Student: The target is a Streptomyces type II toxin-antitoxin system toxin of the RelE/ParE family: MSELYQVELEPEVTQWLDGLSDKHFGKVDDASGLLAELGPAMPMPLARPLRDGVWELRLVLGDIDARITYWIAPDRRIVFLTWFRKTQQHEEKQIARAVLARKQCEAEHGPADADFHRSASNGGMP

The starting binder is this nanobody: QVQLQESGGGLVQAGGSLRLSCAASGTILNIIVNGWYRQAPGKERELVASITGNGVLNYADSVKGRFTISRDNAKNTVYLQMNSLKPEDTAVYYCAVFTPDPENPGSLRAYWGQGTQVTVSS

Where do they meet?

Tutor: On a largely nonpolar target patch, formed by helical Leu34 and Leu38 and a loop running from Ala41 to Leu46. The binder covers it with Ile32 and Val33 in CDR1, Phe98 and Leu108 in CDR3, and several framework residues. Numbering is sequential along each chain and follows no antibody scheme. All structures and outcomes here are computed, and only experiments could confirm them.

Student: What comes of the first step, binder Asn58 to Thr with Gly106 to Glu?

Tutor: Predicted affinity rises, making this the baseline, the design that later steps build on. In CDR3, Gly106 only grazes target Lys27, whereas glutamate rests against Lys23 and Lys27 and forms a salt bridge with Lys23. Position 58, in CDR2, loses a faint contact with target Met44. Charge pairing plausibly helps, though the substitutions come together.

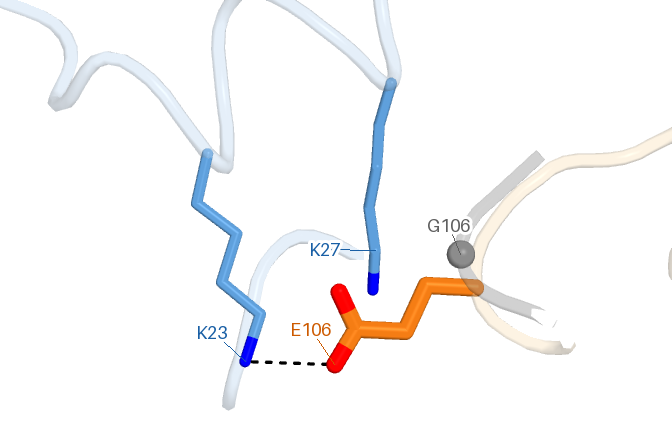
Gly106 to Glu beside target Lys23 and Lys27, with the old residue gray, the new orange and the target blue. The close-ups each come from a single predicted structure, whose polar contacts are dashed; the text goes by what most predictions agree on, which may be fewer bonds.

Student: And Ile32 to Tyr with Val33 to Tyr?

Tutor: Predicted affinity falls sharply, so the baseline stays. Ile32 sits against target Pro45 and Leu46, and Val33 against Pro43 and Pro45. With the tyrosines, the binder cannot be placed reliably, perhaps because the rings are too bulky for this loop.

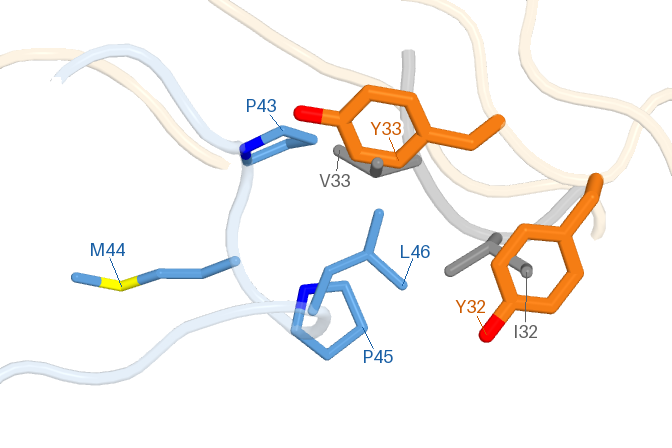
Ile32 to Tyr and Val33 to Tyr near target Pro43, Pro45 and Leu46.

Student: What about Thr58 to Asn with Pro105 to Gly?

Tutor: The pair raises predicted affinity and becomes the baseline. The restored Asn58 brushes target Met44, and Gly105 brushes target Lys27 where proline had no lasting contact. Such light touches explain little, though glycine may let CDR3 settle more comfortably.

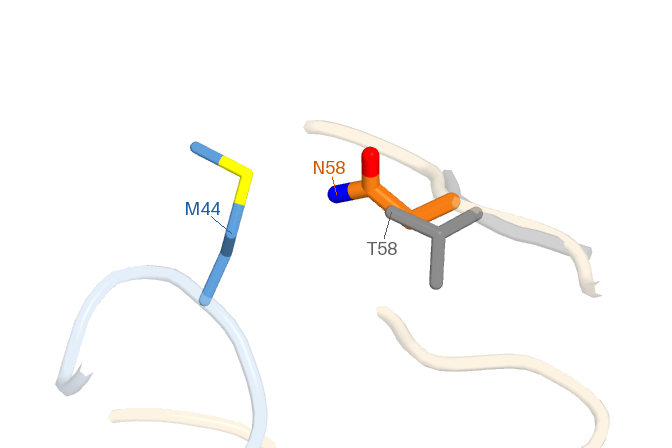
Thr58 to Asn beside target Met44.

Student: Thr99 to Ser with Glu103 to Ala?

Tutor: Predicted affinity is essentially unchanged, and neither is kept. These CDR3 positions make no stable contact with the target before or after.

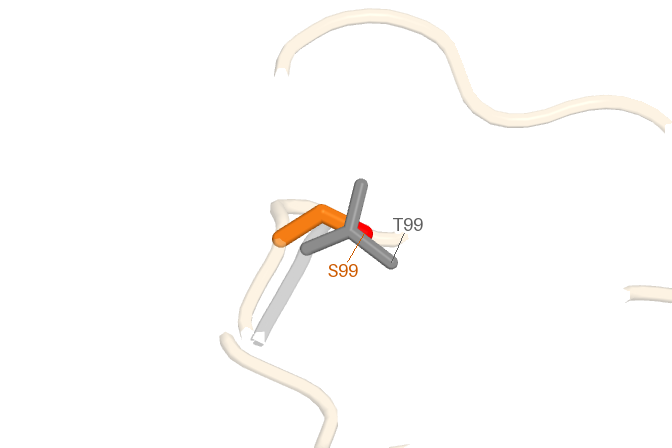
Thr99 to Ser, with no target residue near enough to show.

Student: How do Thr52 to Val and Arg109 to Leu fare?

Tutor: There is a large fall in predicted affinity, and both are dropped. In CDR2, Thr52 skims target Met44 and Pro45, while valine presses on Pro45. Position 109 loses its light touch on target Leu34, and binder Glu106 gains a salt bridge to target Lys27. These contacts do not explain the loss.

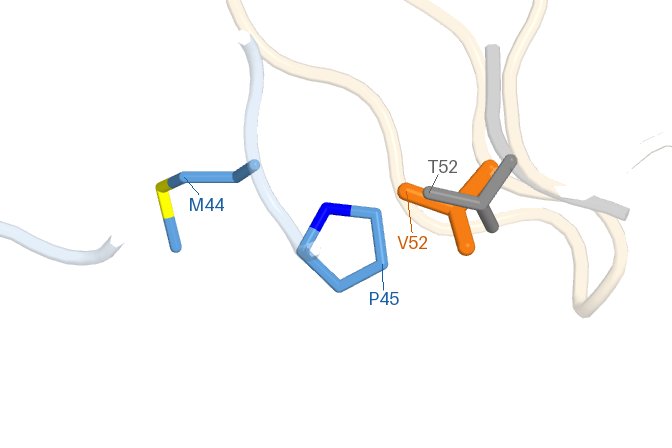
Thr52 to Val near target Met44 and Pro45.

Student: What follows from Gly105 to Pro with Ser107 to Thr?

Tutor: Predicted affinity falls steeply, and the baseline stands. The binder sits differently: Ser107 hydrogen-bonds to target Asp30, but Thr107 lies against target Leu59 and Val60, while position 105 moves its faint contact from Lys27 to Pro45 and Leu46. Earlier baselines accommodate Pro105, so threonine's extra methyl is the likelier culprit.

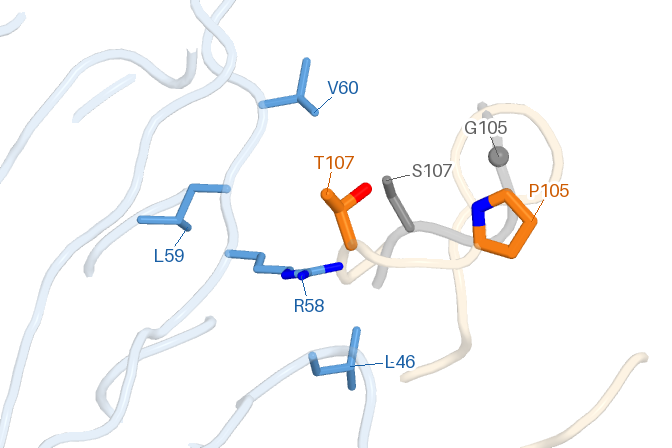
Gly105 to Pro and Ser107 to Thr near target Leu46, Leu59 and Val60, with the old binder overlaid on the new pose.

Student: Phe98 to Tyr with Gly105 to Arg?

Tutor: Predicted affinity falls far below the baseline. Phe98 nestles among target Leu38, Pro43 and Leu46, and Gly105 lies by Lys27, but the variant has no dependable placement. A hydroxyl in that greasy patch could be costly, as could arginine beside lysine.

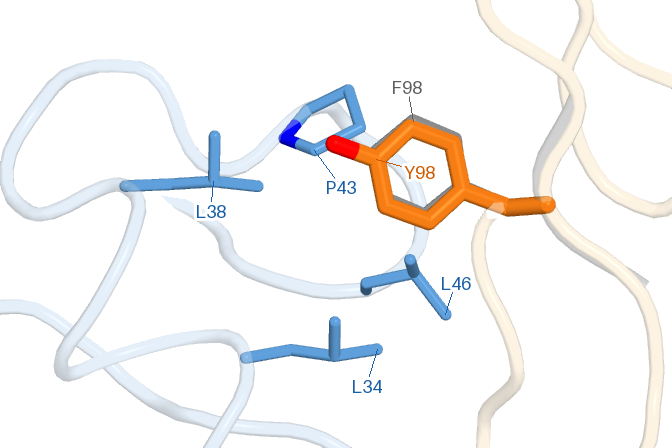
Phe98 to Tyr, overlaid on the earlier pose, near target Leu38, Pro43 and Leu46.

Student: And Asn58 to Val with Phe98 to Leu?

Tutor: This brings a steep fall in predicted affinity and is discarded. No clear binding arrangement emerges. Asn58 has only a marginal contact with target Met44 to lose, so I suspect leucine cannot fill the space of the Phe98 ring.

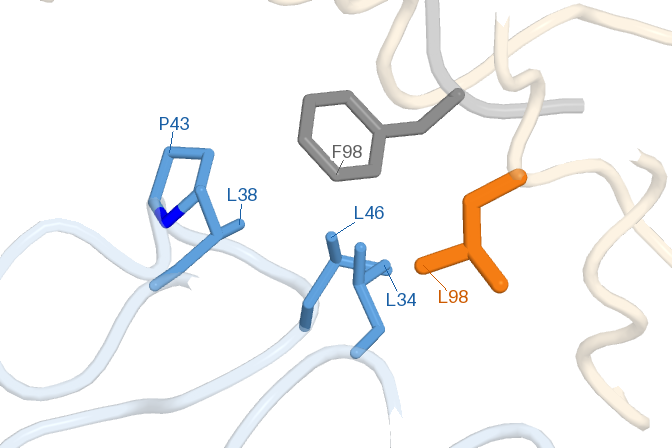
Phe98 to Leu near target Leu34, Leu38, Pro43 and Leu46.

Student: What of Phe98 to Tyr with Leu108 to Phe?

Tutor: Predicted affinity again falls sharply, leaving the baseline in place. Leu108 normally meets target Leu34 and Leu46, sharing the latter with Phe98. The variant's position is uncertain, but enlarging both side chains may crowd the patch.

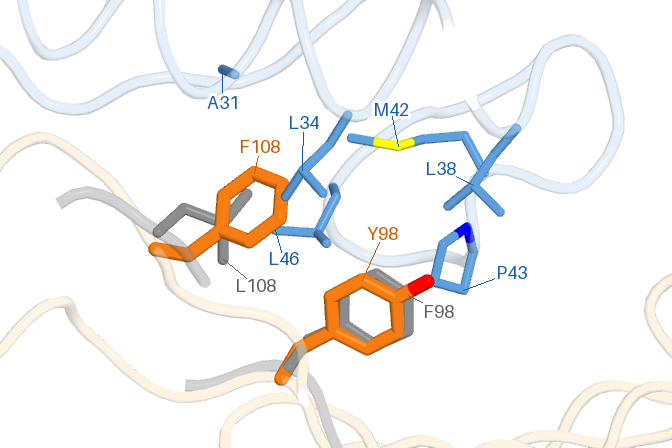
Phe98 to Tyr and Leu108 to Phe, overlaid on the earlier pose, near target Leu34, Leu38 and Leu46.

Student: Val33 to Trp with Gly105 to Ser?

Tutor: A large fall in predicted affinity rules the pair out. No trustworthy arrangement replaces the fit of Val33 against target Pro43 and Pro45. Tryptophan may be too big, although serine could also restrict CDR3 near target Lys27.

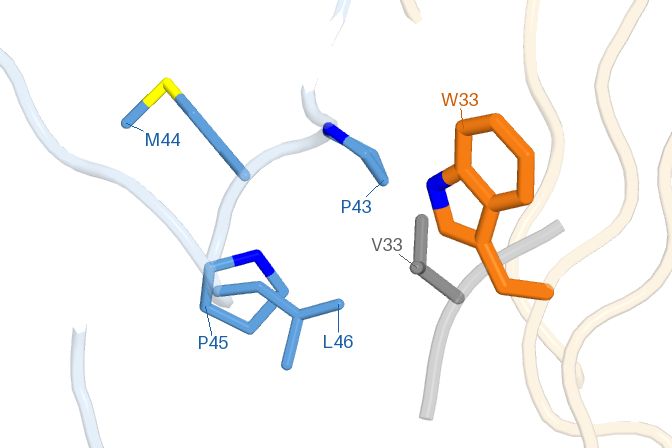
Val33 to Trp near target Pro43, Pro45 and Leu46.

Student: How about Asn34 to Glu with Thr99 to Ala?

Tutor: Predicted affinity rises, and both join the baseline. Neither position, in CDR1 and CDR3 respectively, holds a target contact before or after. Elsewhere, binder Val33 reaches target Leu46 and binder Asn104 gains a hydrogen bond to target Asp30, while binder Leu47 loses contact with target Ala41. The benefit seems indirect, perhaps through loop shape.

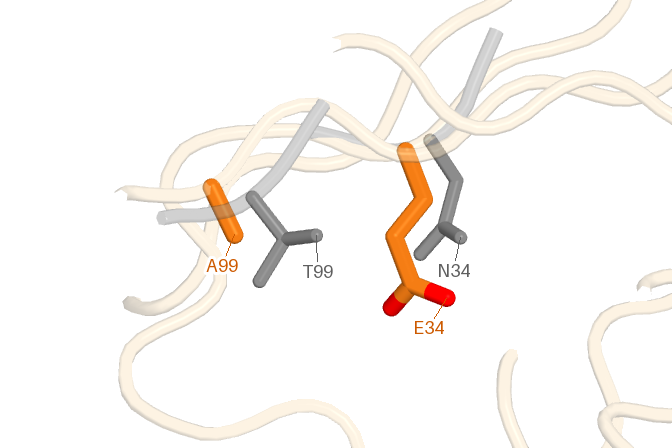
Asn34 to Glu and Thr99 to Ala, with no target residue near enough to show.

Student: Ile32 to Gly with Leu108 to Asp?

Tutor: Predicted affinity falls a long way, so neither is retained. In the baseline, Ile32 covers target Pro45 and Leu46, and Leu108 covers Ala31, Leu34 and Leu46. The variant finds no convincing fit, plausibly because glycine removes packing and aspartate brings charge to a nonpolar surface.

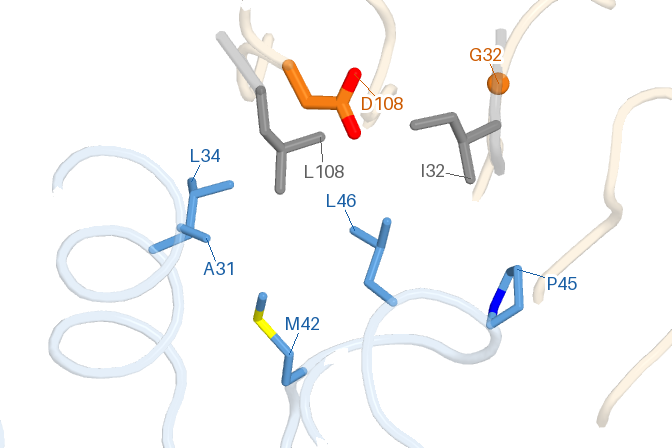
Ile32 to Gly and Leu108 to Asp near target Ala31, Leu34, Pro45 and Leu46.

Student: What happens with Thr52 to Ala and Leu108 to Arg?

Tutor: Predicted affinity falls heavily, and the baseline holds. Ala52 keeps just a faint touch on target Pro45. Arg108 retains target Leu46 and hydrogen-bonds to the backbone of target Arg58, but leaves Ala31 and Leu34. Binder Val33, Asn104 and Ala110 also lose contacts. Gains from Phe98 on target Leu34 and a Glu106 salt bridge to target Lys27 apparently cannot compensate.

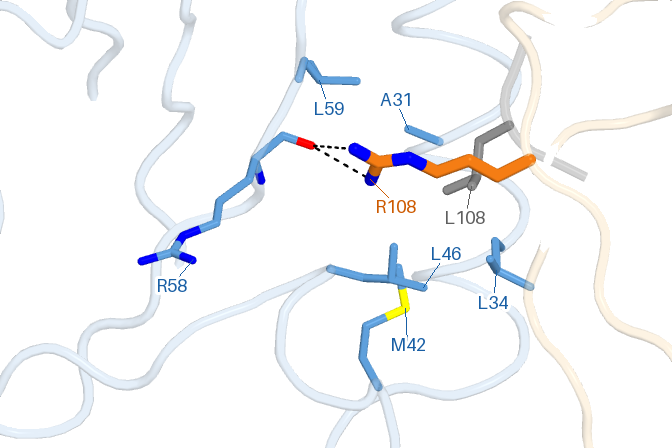
Leu108 to Arg near target Ala31, Leu34, Leu46 and Arg58.

Student: Asn104 to Asp with Ala110 to Tyr?

Tutor: The fall in predicted affinity is large, and both are set aside. Asn104 hydrogen-bonds to target Asp30, and Ala110 tucks against target Leu34. The variant's geometry is unresolved, but aspartate could repel Asp30, and tyrosine may not fit.

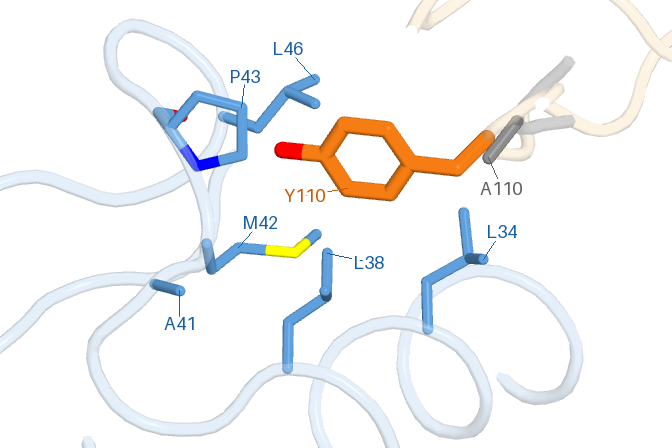
Ala110 to Tyr, overlaid on the earlier pose, near target Leu34 and Leu38.

Student: And Val33 to Arg with Gly105 to Ser?

Tutor: Predicted affinity falls sharply, so the baseline remains. The binder shifts: Arg33 abandons target Pro43, Pro45 and Leu46 for Leu34, Glu37 and Leu38, forming a salt bridge with Glu37. Position 105 loses its light contacts with target Lys23 and Lys27. The new charge pair seems a poor trade for the original fit.

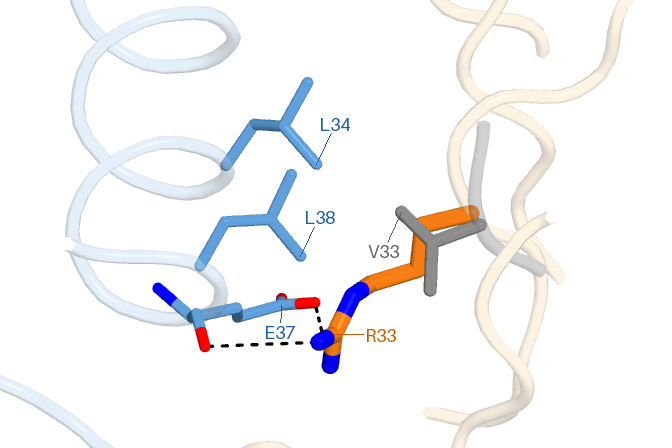
Val33 to Arg near target Leu34, Glu37 and Leu38, with the old binder overlaid on the new pose.

Student: Which design is best overall?

Tutor: The one carrying Asn34 to Glu, Thr99 to Ala, Pro105 to Gly and Gly106 to Glu. Its predicted affinity is far above the start, and its interface is confidently modelled: QVQLQESGGGLVQAGGSLRLSCAASGTILNIIVEGWYRQAPGKERELVASITGNGVLNYADSVKGRFTISRDNAKNTVYLQMNSLKPEDTAVYYCAVFAPDPENGESLRAYWGQGTQVTVSS

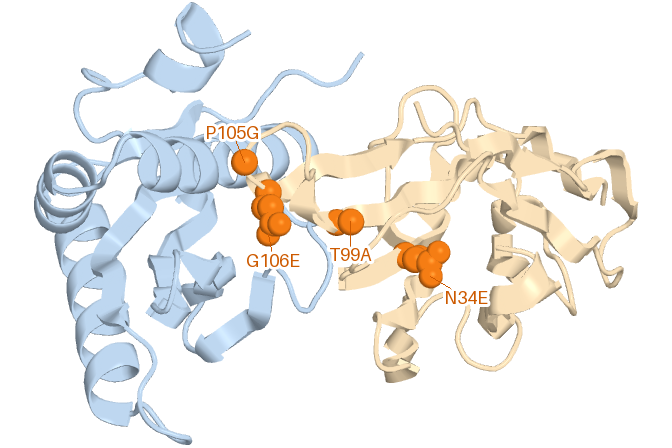
The final complex, with the target pale blue, the binder pale orange and the changed side chains as orange spheres.

Student: So what does this target want from a binder?

Tutor: The predictions favor a closely fitted nonpolar core. Branched Ile32 and Val33 cover the target loop around Pro45, aromatic Phe98 meets Leu38, Pro43 and Leu46, and aliphatic Leu108 and small Ala110 meet Leu34. From the framework, Tyr37, Leu47 and Trp112 rest on target Ala41, Pro43 and Leu38 respectively.

Around that core, they favor neutral hydrogen-bonding partners for target Asp30 at binder positions 104 and 107, while binder Glu44 pairs with target Ser2 and Arg76. Gly105 and Glu106 are favored together, though the Glu106 salt bridge is not among the final contacts. Gains come from outside the core, and the predictions argue against resizing or charging positions 32, 33, 98 and 108, with the caution that paired substitutions leave individual blame uncertain.